Nanobody variants against a Rhodospirillales anti-sigma factor antagonist

The nanobody covered a surface of the Rhodospirillales anti-sigma factor antagonist where the N-terminal strand lay beside a helix. The strand offered an exposed backbone edge, and the helix presented glutamate side chains. All structures and outcomes here were computed rather than measured, and real binding may differ.

Target sequence: MDYGIEVRDLEAVVSMRGRLTFNDHSKLRSLIGEMGENARKRQVLDLSALEFVDSAGIGMLLIAREEMERAAKQFVLRGAAGQVKRVLTVAQLAKIVPIED

Starting nanobody: QVQLQESGGGLVQPGGSLRLSCAASGFTFGSYYMSWVRQAPGEGREWVSYISSKGSHTYYADSVKGRFTIARDNVKNTLYLLMDSLKSDDTAVYYCARVVGFWVGKRITLRYDVWGQGTQVTVSS

The predicted pose of the binder on its target:
Amino acid sequence: MDYGIEVRDLEAVVSMRGRLTFNDHSKLRSLIGEMGENARKRQVLDLSALEFVDSAGIGMLLIAREEMERAAKQFVLRGAAGQVKRVLTVAQLAKIVPIED
Amino acid sequence: QVQLQESGGGLVQPGGSLRLSCAASGFTFGSYYMSWVRQAPGEGREWVSYISSKGSHTYYADSVKGRFTIARDNVKNTLYLLMDSLKSDDTAVYYCARVVGFWVGKRITLRYDVWGQGTQVTVSS
């Protein structure tokens, strides 16, 4: 999984590309730290370039949500498509993490 | 007006040390990641190091790991680069830059929106 962060006027946009699996736990831990430290209260995770997520990947997204809540930050998802959208739907992630767009 | 002003460059012998400073004004310095970027003669710009907005995370290019230290003072609105064990390959203009985005893939890529004018570092015997 590759990721990027763009700090905009009202939010930080976090983009993911490729596959989100257990092998990405170290990268995701670094990403969560960067989301917590940047100056924006709103963190938007853009999943539009993410091609695959498994159950470990879902667990990591829940950890990110928990860490943002602990940091008093908003954490929202957008742009999920294909397999990723199907897995998020089956996992009913919208009940836990706001999904926009 | 957003401004970055570098200082502390100069001529130094191999194995020597320098401390670069970058004074920031016109923006909330502590809200931004900051970076040092260098440009050697005839080459493109190469990121050297970047530091998170509160200074809790620091990152270095492989070519400078263990020799360079990035630091910031958010009270004085100043970014620092402490350079030790300097080599001729470190000869470059060093720029202070404000980071507005980054990408972590096979390599790290940073995006900047404000640059300083640069300070020359020359390592020569």
């Amino acid at each position: 999984m590759d990721y990027g962060i763009e700090v905009r006027d009202l939010e930080a946009v976090v983009s993911m590309r490729g596959r989100l699996t257990f092998n990405d736990h170290s990268k995701l831990r670094s990403l969560i730290g960067e989301m917590g430290e940047n100056a924006r209260k709103r963190q938007v995770l853009d999943l539009s370039a993410l091609e695959f997520v498994d159950s470990a990947g879902i667990g990591m997204l829940l950890i990110a949500r928990e860490e943002m809540e602990r940091a008093a930050k908003q954490f929202v998802l957008r742009g999920a498509a294909g397999q990723v959208k199907r897995v998020l739907t089956v996992a009913q992630l919208a009940k836990i993490v706001p999904i926009e767009d | 007006q957003v401004q970055l002003q570098e200082s502390g460059g100069g001529l130094v012998q191999p194995g020597g040390s320098l401390r670069l400073s970058c004074a920031a004004s016109g923006f909330t310095f502590g809200s931004y990641y900051m970076s040092w970027v260098r440009q050697a003669p005839g080459e493109g710009r190469e990121w050297v190091s970047y530091i998170s907005s509160k200074g809790s995370h620091t990152y270095y290019a492989d070519s400078v790991k263990g020799r360079f230290t990035i630091a910031r003072d958010n009270v004085k609105n100043t970014l620092y680069l402490l350079m030790d064990s300097l080599k001729s390959d470190d000869t470059a203009v060093y720029y202070c830059a404000r980071v507005v985005g980054f990408w972590v893939g096979k390599r790290i890529t940073l995006r900047y929106d404000v640059w300083g004018q640069g300070t020359q570092v020359t390592v020569s015997s």

Residues are numbered sequentially along each chain, not by an antibody scheme. In the starting design, CDR3 ran along the strand, with binder Val100, Phe102 and Val104 pairing backbone to backbone with target Val7, Ile5 and Tyr3. Binder Trp103 lay across target Asp2, Tyr3, Gly4, Ser15 and Arg17, and binder Arg111 formed a salt bridge with target Glu6. CDR2 met the helix, where binder Ser52, Ser53, Lys54, Ser56 and His57 hydrogen-bonded to target Glu37, and binder Tyr59 to target Glu34. Each variant was made from the running best, initially this design, and compared with it.

Variant 1 changed Gly105 to Leu in CDR3 and ranked worse. The glycine had only grazed target Asp2 and Lys27, and with leucine the nanobody could not be placed reliably on the target. The loop may need glycine's small size or backbone freedom here, though there were no new contacts to check this against.

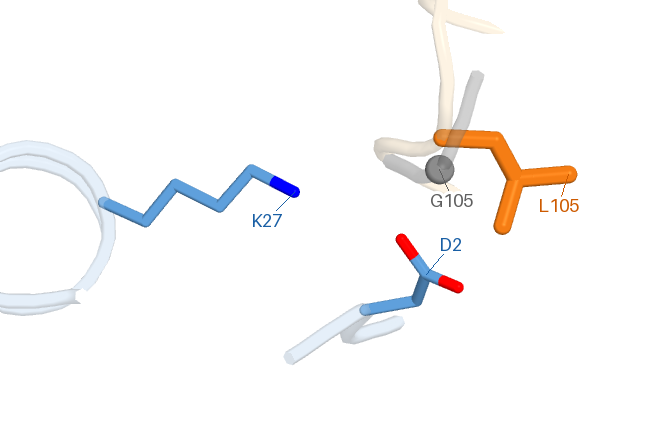
Gly105 to Leu near target Asp2 and Lys27, with the old side chain in gray, the new one in orange and target residues in blue. The close-ups each come from a single predicted structure, whose polar contacts are dashed; some don't hold up in repeat predictions, and the text doesn't count them.

Variant 2 combined Lys54 to Gln in CDR2 with Phe102 to Ile in CDR3, and ranked about the same. Both positions kept their backbone hydrogen bonds, but Gln54 lost the packing against target Glu37, and Ile102 that against target Ile5 and Glu34. Binder Tyr33 came to rest against target Glu34, perhaps making up the difference.

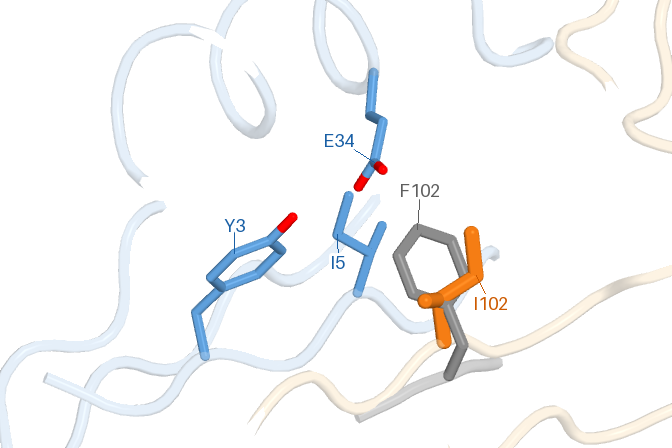
Phe102 to Ile beside target Tyr3, Ile5 and Glu34.

Ser56 to His in CDR2 and Val104 to Ser in CDR3 made variant 3, which ranked worse. His56 exchanged the serine's side-chain hydrogen bond to target Glu37 for a backbone bond and packing. Ser104 still paired with and touched target Tyr3, and binder Tyr33 gained a hydrogen bond to target Glu34. Either the lost hydroxyl at 56 or a more polar neighbor for the target's aromatic ring could have been the cost.

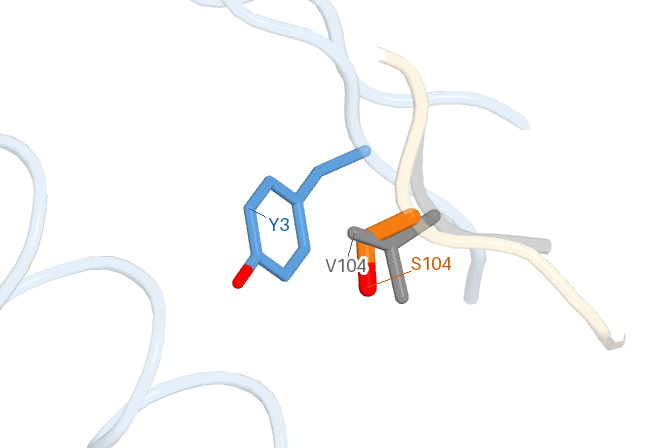
Val104 to Ser next to target Tyr3.

Variant 4 carried Ser56 to Thr and Tyr59 to His, both in CDR2, and the ranking hardly moved. Threonine retained a hydroxyl and the hydrogen bond to target Glu37. The shorter His59 no longer held target Glu34, and binder Arg111 lost its packing against target Glu6, so those contacts appeared dispensable in this setting.

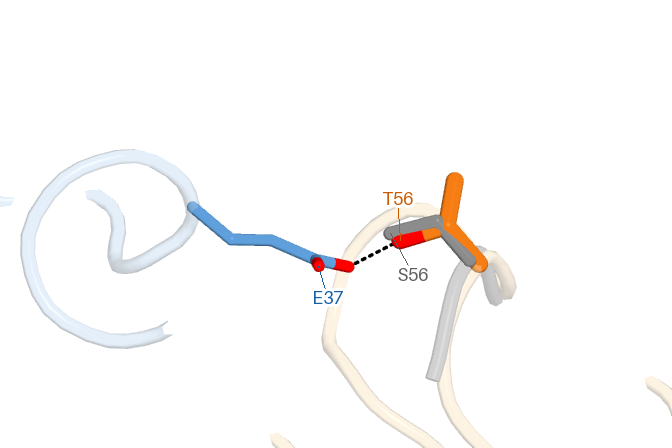
Ser56 to Thr at target Glu37.

With Phe102 to Ile and Arg111 to Lys in CDR3, variant 5 ranked level with the running best, still the starting design. Lysine preserved the positive charge, the packing and the salt bridge at target Glu6. Ile102 again kept only its backbone pairing, while binder Tyr33 settled against target Glu34 and binder Ser31 against target Ala39.

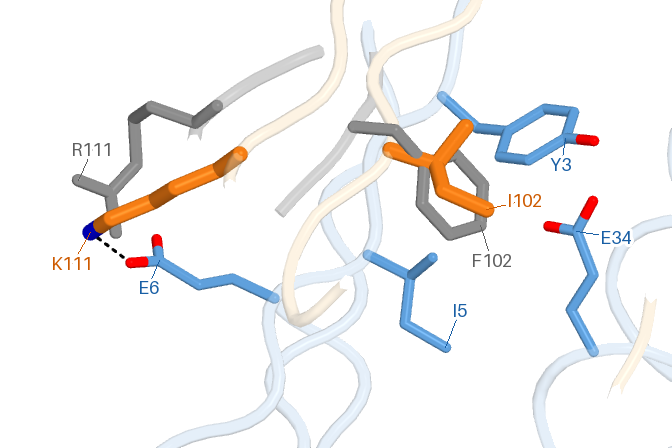
Phe102 to Ile and Arg111 to Lys with target Tyr3, Ile5, Glu6 and Glu34.

Variant 6 changed Phe102 to His and ranked far better. Like phenylalanine, histidine paired with and packed against target Ile5, but it hydrogen-bonded to target Glu34 where the old ring had only leaned on it. Binder Tyr33 gained a hydrogen bond and packing at that glutamate, and binder His57 gained packing there too. A ring with polar nitrogens plausibly suits a spot between a hydrophobic side chain and a carboxylate. This became the running best.

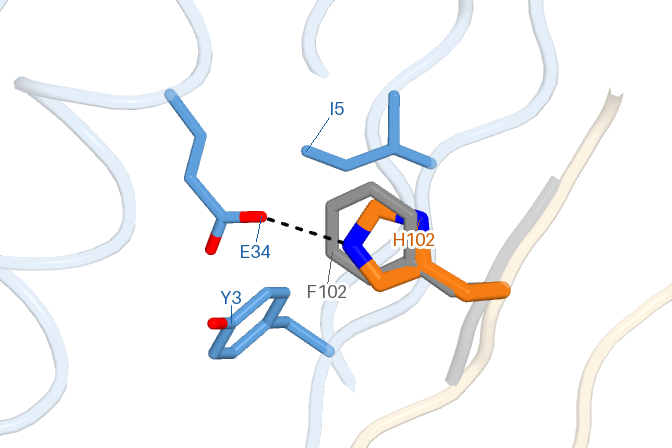
Phe102 to His among target Tyr3, Ile5 and Glu34.

His102 to Lys and Trp103 to Ala, neighbors in CDR3, left variant 7 ranking far worse. Lys102 formed a salt bridge with target Glu34 but stopped packing against target Ile5. Alanine left most of the tryptophan's footprint on target Asp2, Tyr3, Gly4 and Arg17 uncovered. Binder Tyr33 also let go of target Glu34, and binder Gly55 lost a backbone bond to target Glu37. The new charge pair evidently could not offset these losses, though the share of each substitution was unresolved.

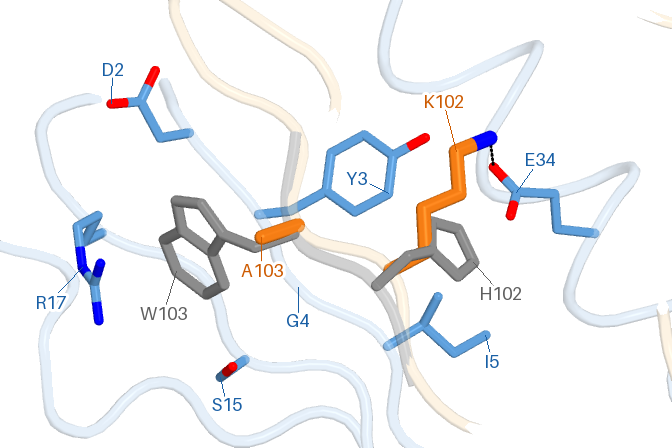
His102 to Lys and Trp103 to Ala with target Asp2 through Ile5, Ser15, Arg17 and Glu34.

Variant 8 paired His102 to Ile with Lys106 to Glu in CDR3 and ranked worse. Ile102 gave up the packing against target Ile5 and the hydrogen bond to target Glu34, which also lost its bond from binder Tyr33 and its packing with binder His57. Position 106 only brushed target Asp2 with either side chain. The losses around 102 seemed the likelier cause, although an acid near an aspartate might have contributed.

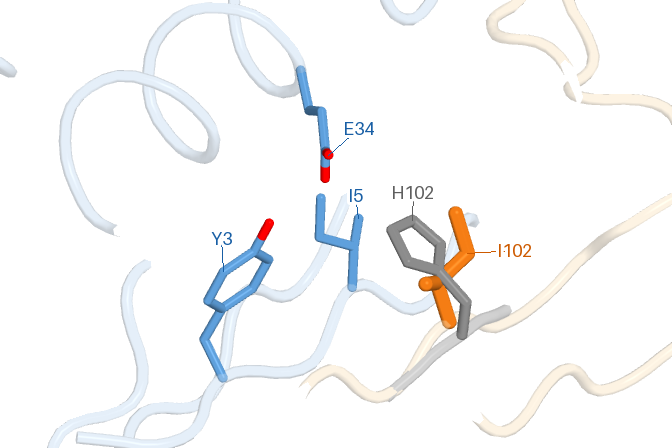
His102 to Ile beside target Tyr3, Ile5 and Glu34.

Variant 9, Ser53 to Gly in CDR2 with Trp103 to Tyr in CDR3, ranked worse. Glycine lost the serine's hydrogen bonds to target Glu37. Tyrosine hydrogen-bonded to target Asp2 and lay against target Asp2 and Tyr3, but its smaller ring no longer covered target Gly4 or Arg17. Either loss could explain the drop, which came despite a regained bond from binder His57 to target Glu37.

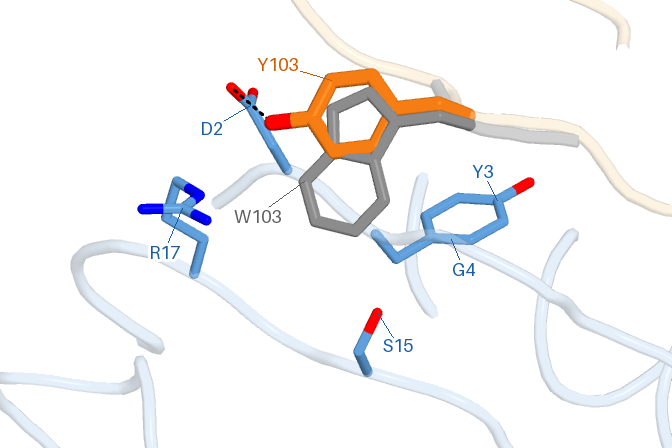
Trp103 to Tyr with target Asp2, Tyr3, Gly4, Ser15 and Arg17.

The single substitution Tyr33 to Arg in CDR1 made variant 10 rank far worse. Tyrosine had both hydrogen-bonded to and packed against target Glu34, whereas arginine scarcely reached it despite the complementary charge. Binder Ser53 and Gly55 also lost backbone bonds to target Glu37, suggesting that the ring helped seat CDR2 on the helix.

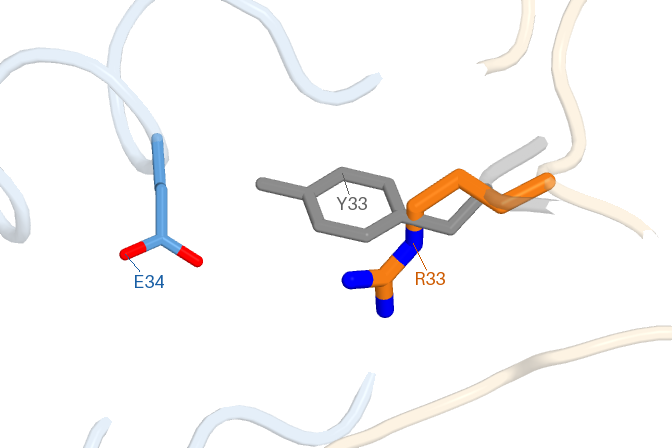
Tyr33 to Arg near target Glu34.

Variant 11 combined Ser53 to Glu with His102 to Ile and ranked better. Serine had contacted only target Glu37. Glutamate kept a backbone bond there and extended into the target loop beyond the helix, packing against its Asn38, hydrogen-bonding to the backbone of its Ala39 and forming a salt bridge with its Arg40. Binder Ser31 added a backbone bond to target Arg40. Ile102 shed the histidine's side-chain contacts as in variant 8, so the gain probably came from Glu53, though it was not tried alone. Both substitutions were carried forward.

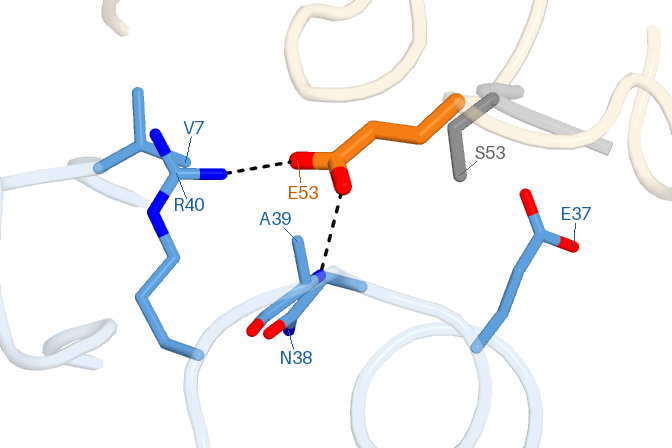
Ser53 to Glu with target Val7, Glu37, Asn38, Ala39 and Arg40.

Glu53 to Gln with Val100 to Thr gave variant 12 a worse ranking. Glutamine still reached target Asn38 and Ala39, but lost the salt bridge to target Arg40 and the backbone bond to target Glu37. Thr100 stayed paired with target Val7, while binder Arg111 lost its salt bridge to target Glu6. This was consistent with the charge at 53 mattering, without excluding a cost from the threonine.

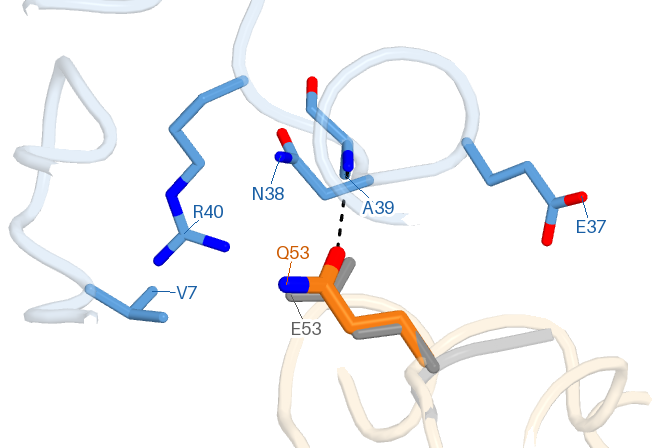
Glu53 to Gln with target Val7 and Glu37 through Arg40.

Variant 13 introduced His57 to Phe in CDR2 and Ile108 to Asn in CDR3, and ranked about the same. Histidine had rested on target Gly33 and Glu34, and phenylalanine spread further, onto target Ser30 and Glu37. Position 108 had no lasting contact before or after. The wider coverage of the helix brought no evident benefit, and variant 11 remained the running best.

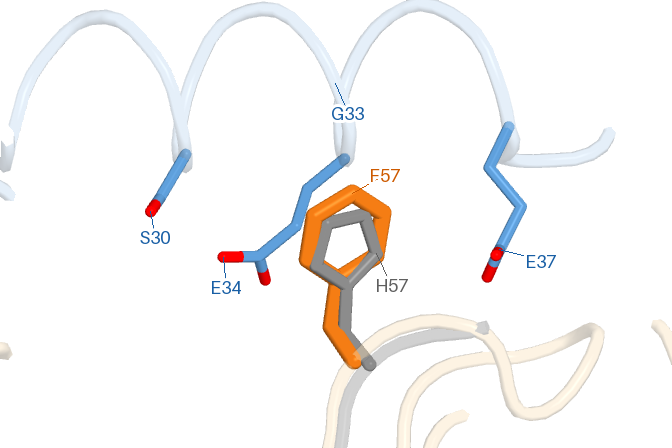
His57 to Phe against target Ser30, Gly33, Glu34 and Glu37.

Variant 14 changed Tyr33 to Leu in CDR1 and Gly101 to Ile in CDR3. It ranked far worse, and the prediction gave no dependable placement on the target. Leucine cannot supply the tyrosine's hydrogen bond to target Glu34. Gly101 had only skimmed target Ile5 and Glu6, and a branched side chain there might crowd the paired strands. Both explanations remained conjecture.

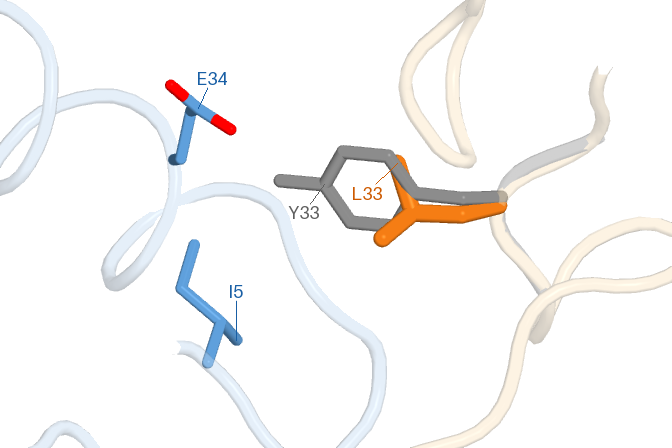
Tyr33 to Leu near target Ile5 and Glu34, with the variant laid onto the earlier design's pose.

With Val100 to Ile and Ile102 to His in CDR3, variant 15 ranked better. Position 100 made the same backbone pairing with target Val7 as before. His102 recovered the packing against target Ile5 and the hydrogen bond to target Glu34, now with Glu53 also in place. Given variant 6, histidine was the likelier source of the gain. Both substitutions entered the running best.

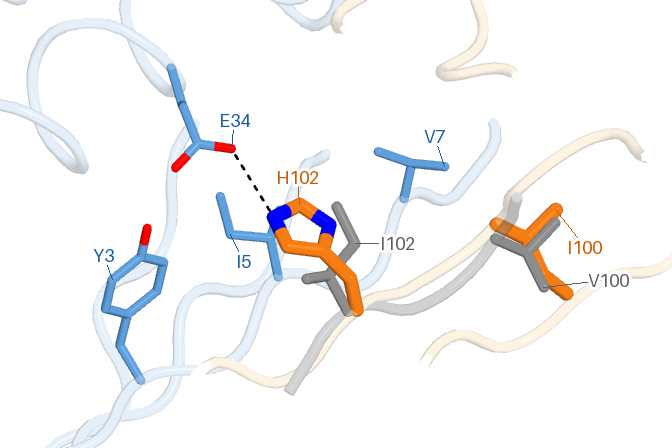
Ile102 to His and Val100 to Ile with target Tyr3, Ile5, Val7 and Glu34.

Ser52 to Lys and Ser56 to Lys in CDR2 made variant 16, which ranked worse. Both serines had hydrogen-bonded to target Glu37, but Lys52 merely grazed target Glu34 and Lys56 found no stable partner. Binder Glu53 lost its contacts with target Glu37, Asn38 and Ala39, although binder Tyr32 gained packing against target Val7. The lysines were probably too long for a site that short hydroxyl side chains fitted closely.

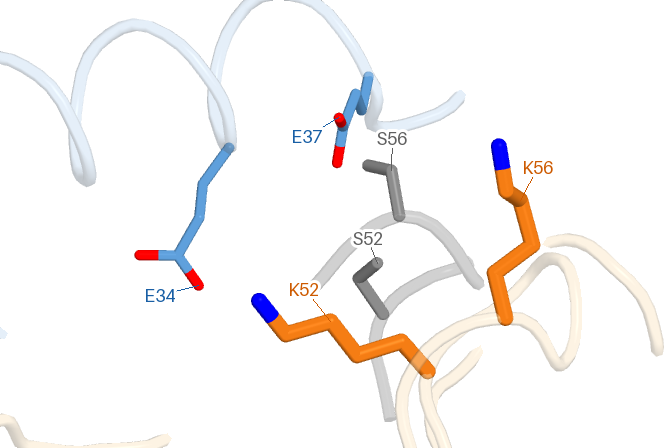
Ser52 to Lys and Ser56 to Lys near target Glu34 and Glu37.

Variant 17 carried Thr58 to Lys in CDR2 and Ile100 to Val in CDR3, and its ranking was essentially unchanged. Neither residue at 58 engaged the target steadily, and valine paired with target Val7 just as isoleucine had. This suggested that the extra methyl group at 100 mattered little. Neither substitution was kept.

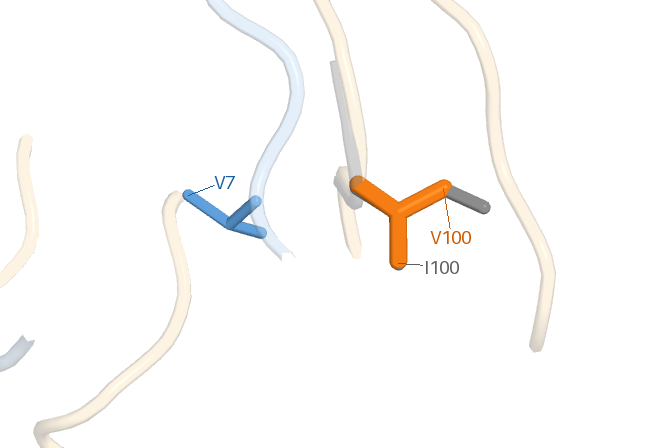
Ile100 to Val beside target Val7.

The best design overall was variant 15, which differed from the start by Ser53 to Glu, Val100 to Ile and Phe102 to His. It ranked far better than the starting design, and its interface was predicted with confidence.

Final nanobody: QVQLQESGGGLVQPGGSLRLSCAASGFTFGSYYMSWVRQAPGEGREWVSYISEKGSHTYYADSVKGRFTIARDNVKNTLYLLMDSLKSDDTAVYYCARVIGHWVGKRITLRYDVWGQGTQVTVSS

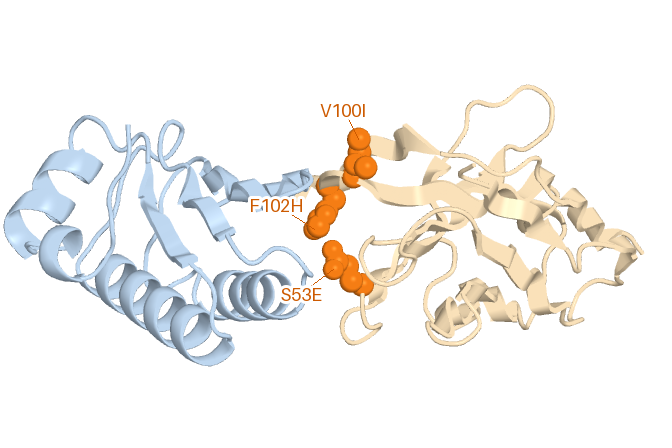
The whole final complex, with the target in pale blue, the binder in pale orange and the side chains that differ from the start as orange spheres.

Along the target's strand, the predictions favored a CDR3 that pairs through its backbone at binder positions 100, 102 and 104, with valine or isoleucine at 100, valine at 104 and the broad ring of tryptophan at 103. The clearest preferences were for histidine at 102, which touched target Ile5 while hydrogen-bonding to target Glu34, and for tyrosine at 33 on the same glutamate. In CDR2 they favored short hydroxyl side chains at 52 and 56 for target Glu37, and glutamate at 53 to reach target Arg40. Either arginine or lysine at binder position 111 served target Glu6.

The predictions disfavored replacing the close-fitting hydrogen-bond donors at binder positions 33, 52, 56 and 102 with long cationic side chains, even though the helix is acidic there. Variants with a smaller side chain at 103, or with bulk in place of binder Gly101 or Gly105, also ranked worse. Most of these cautions rest on paired substitutions, with only Tyr33 to Arg and Gly105 to Leu tested alone.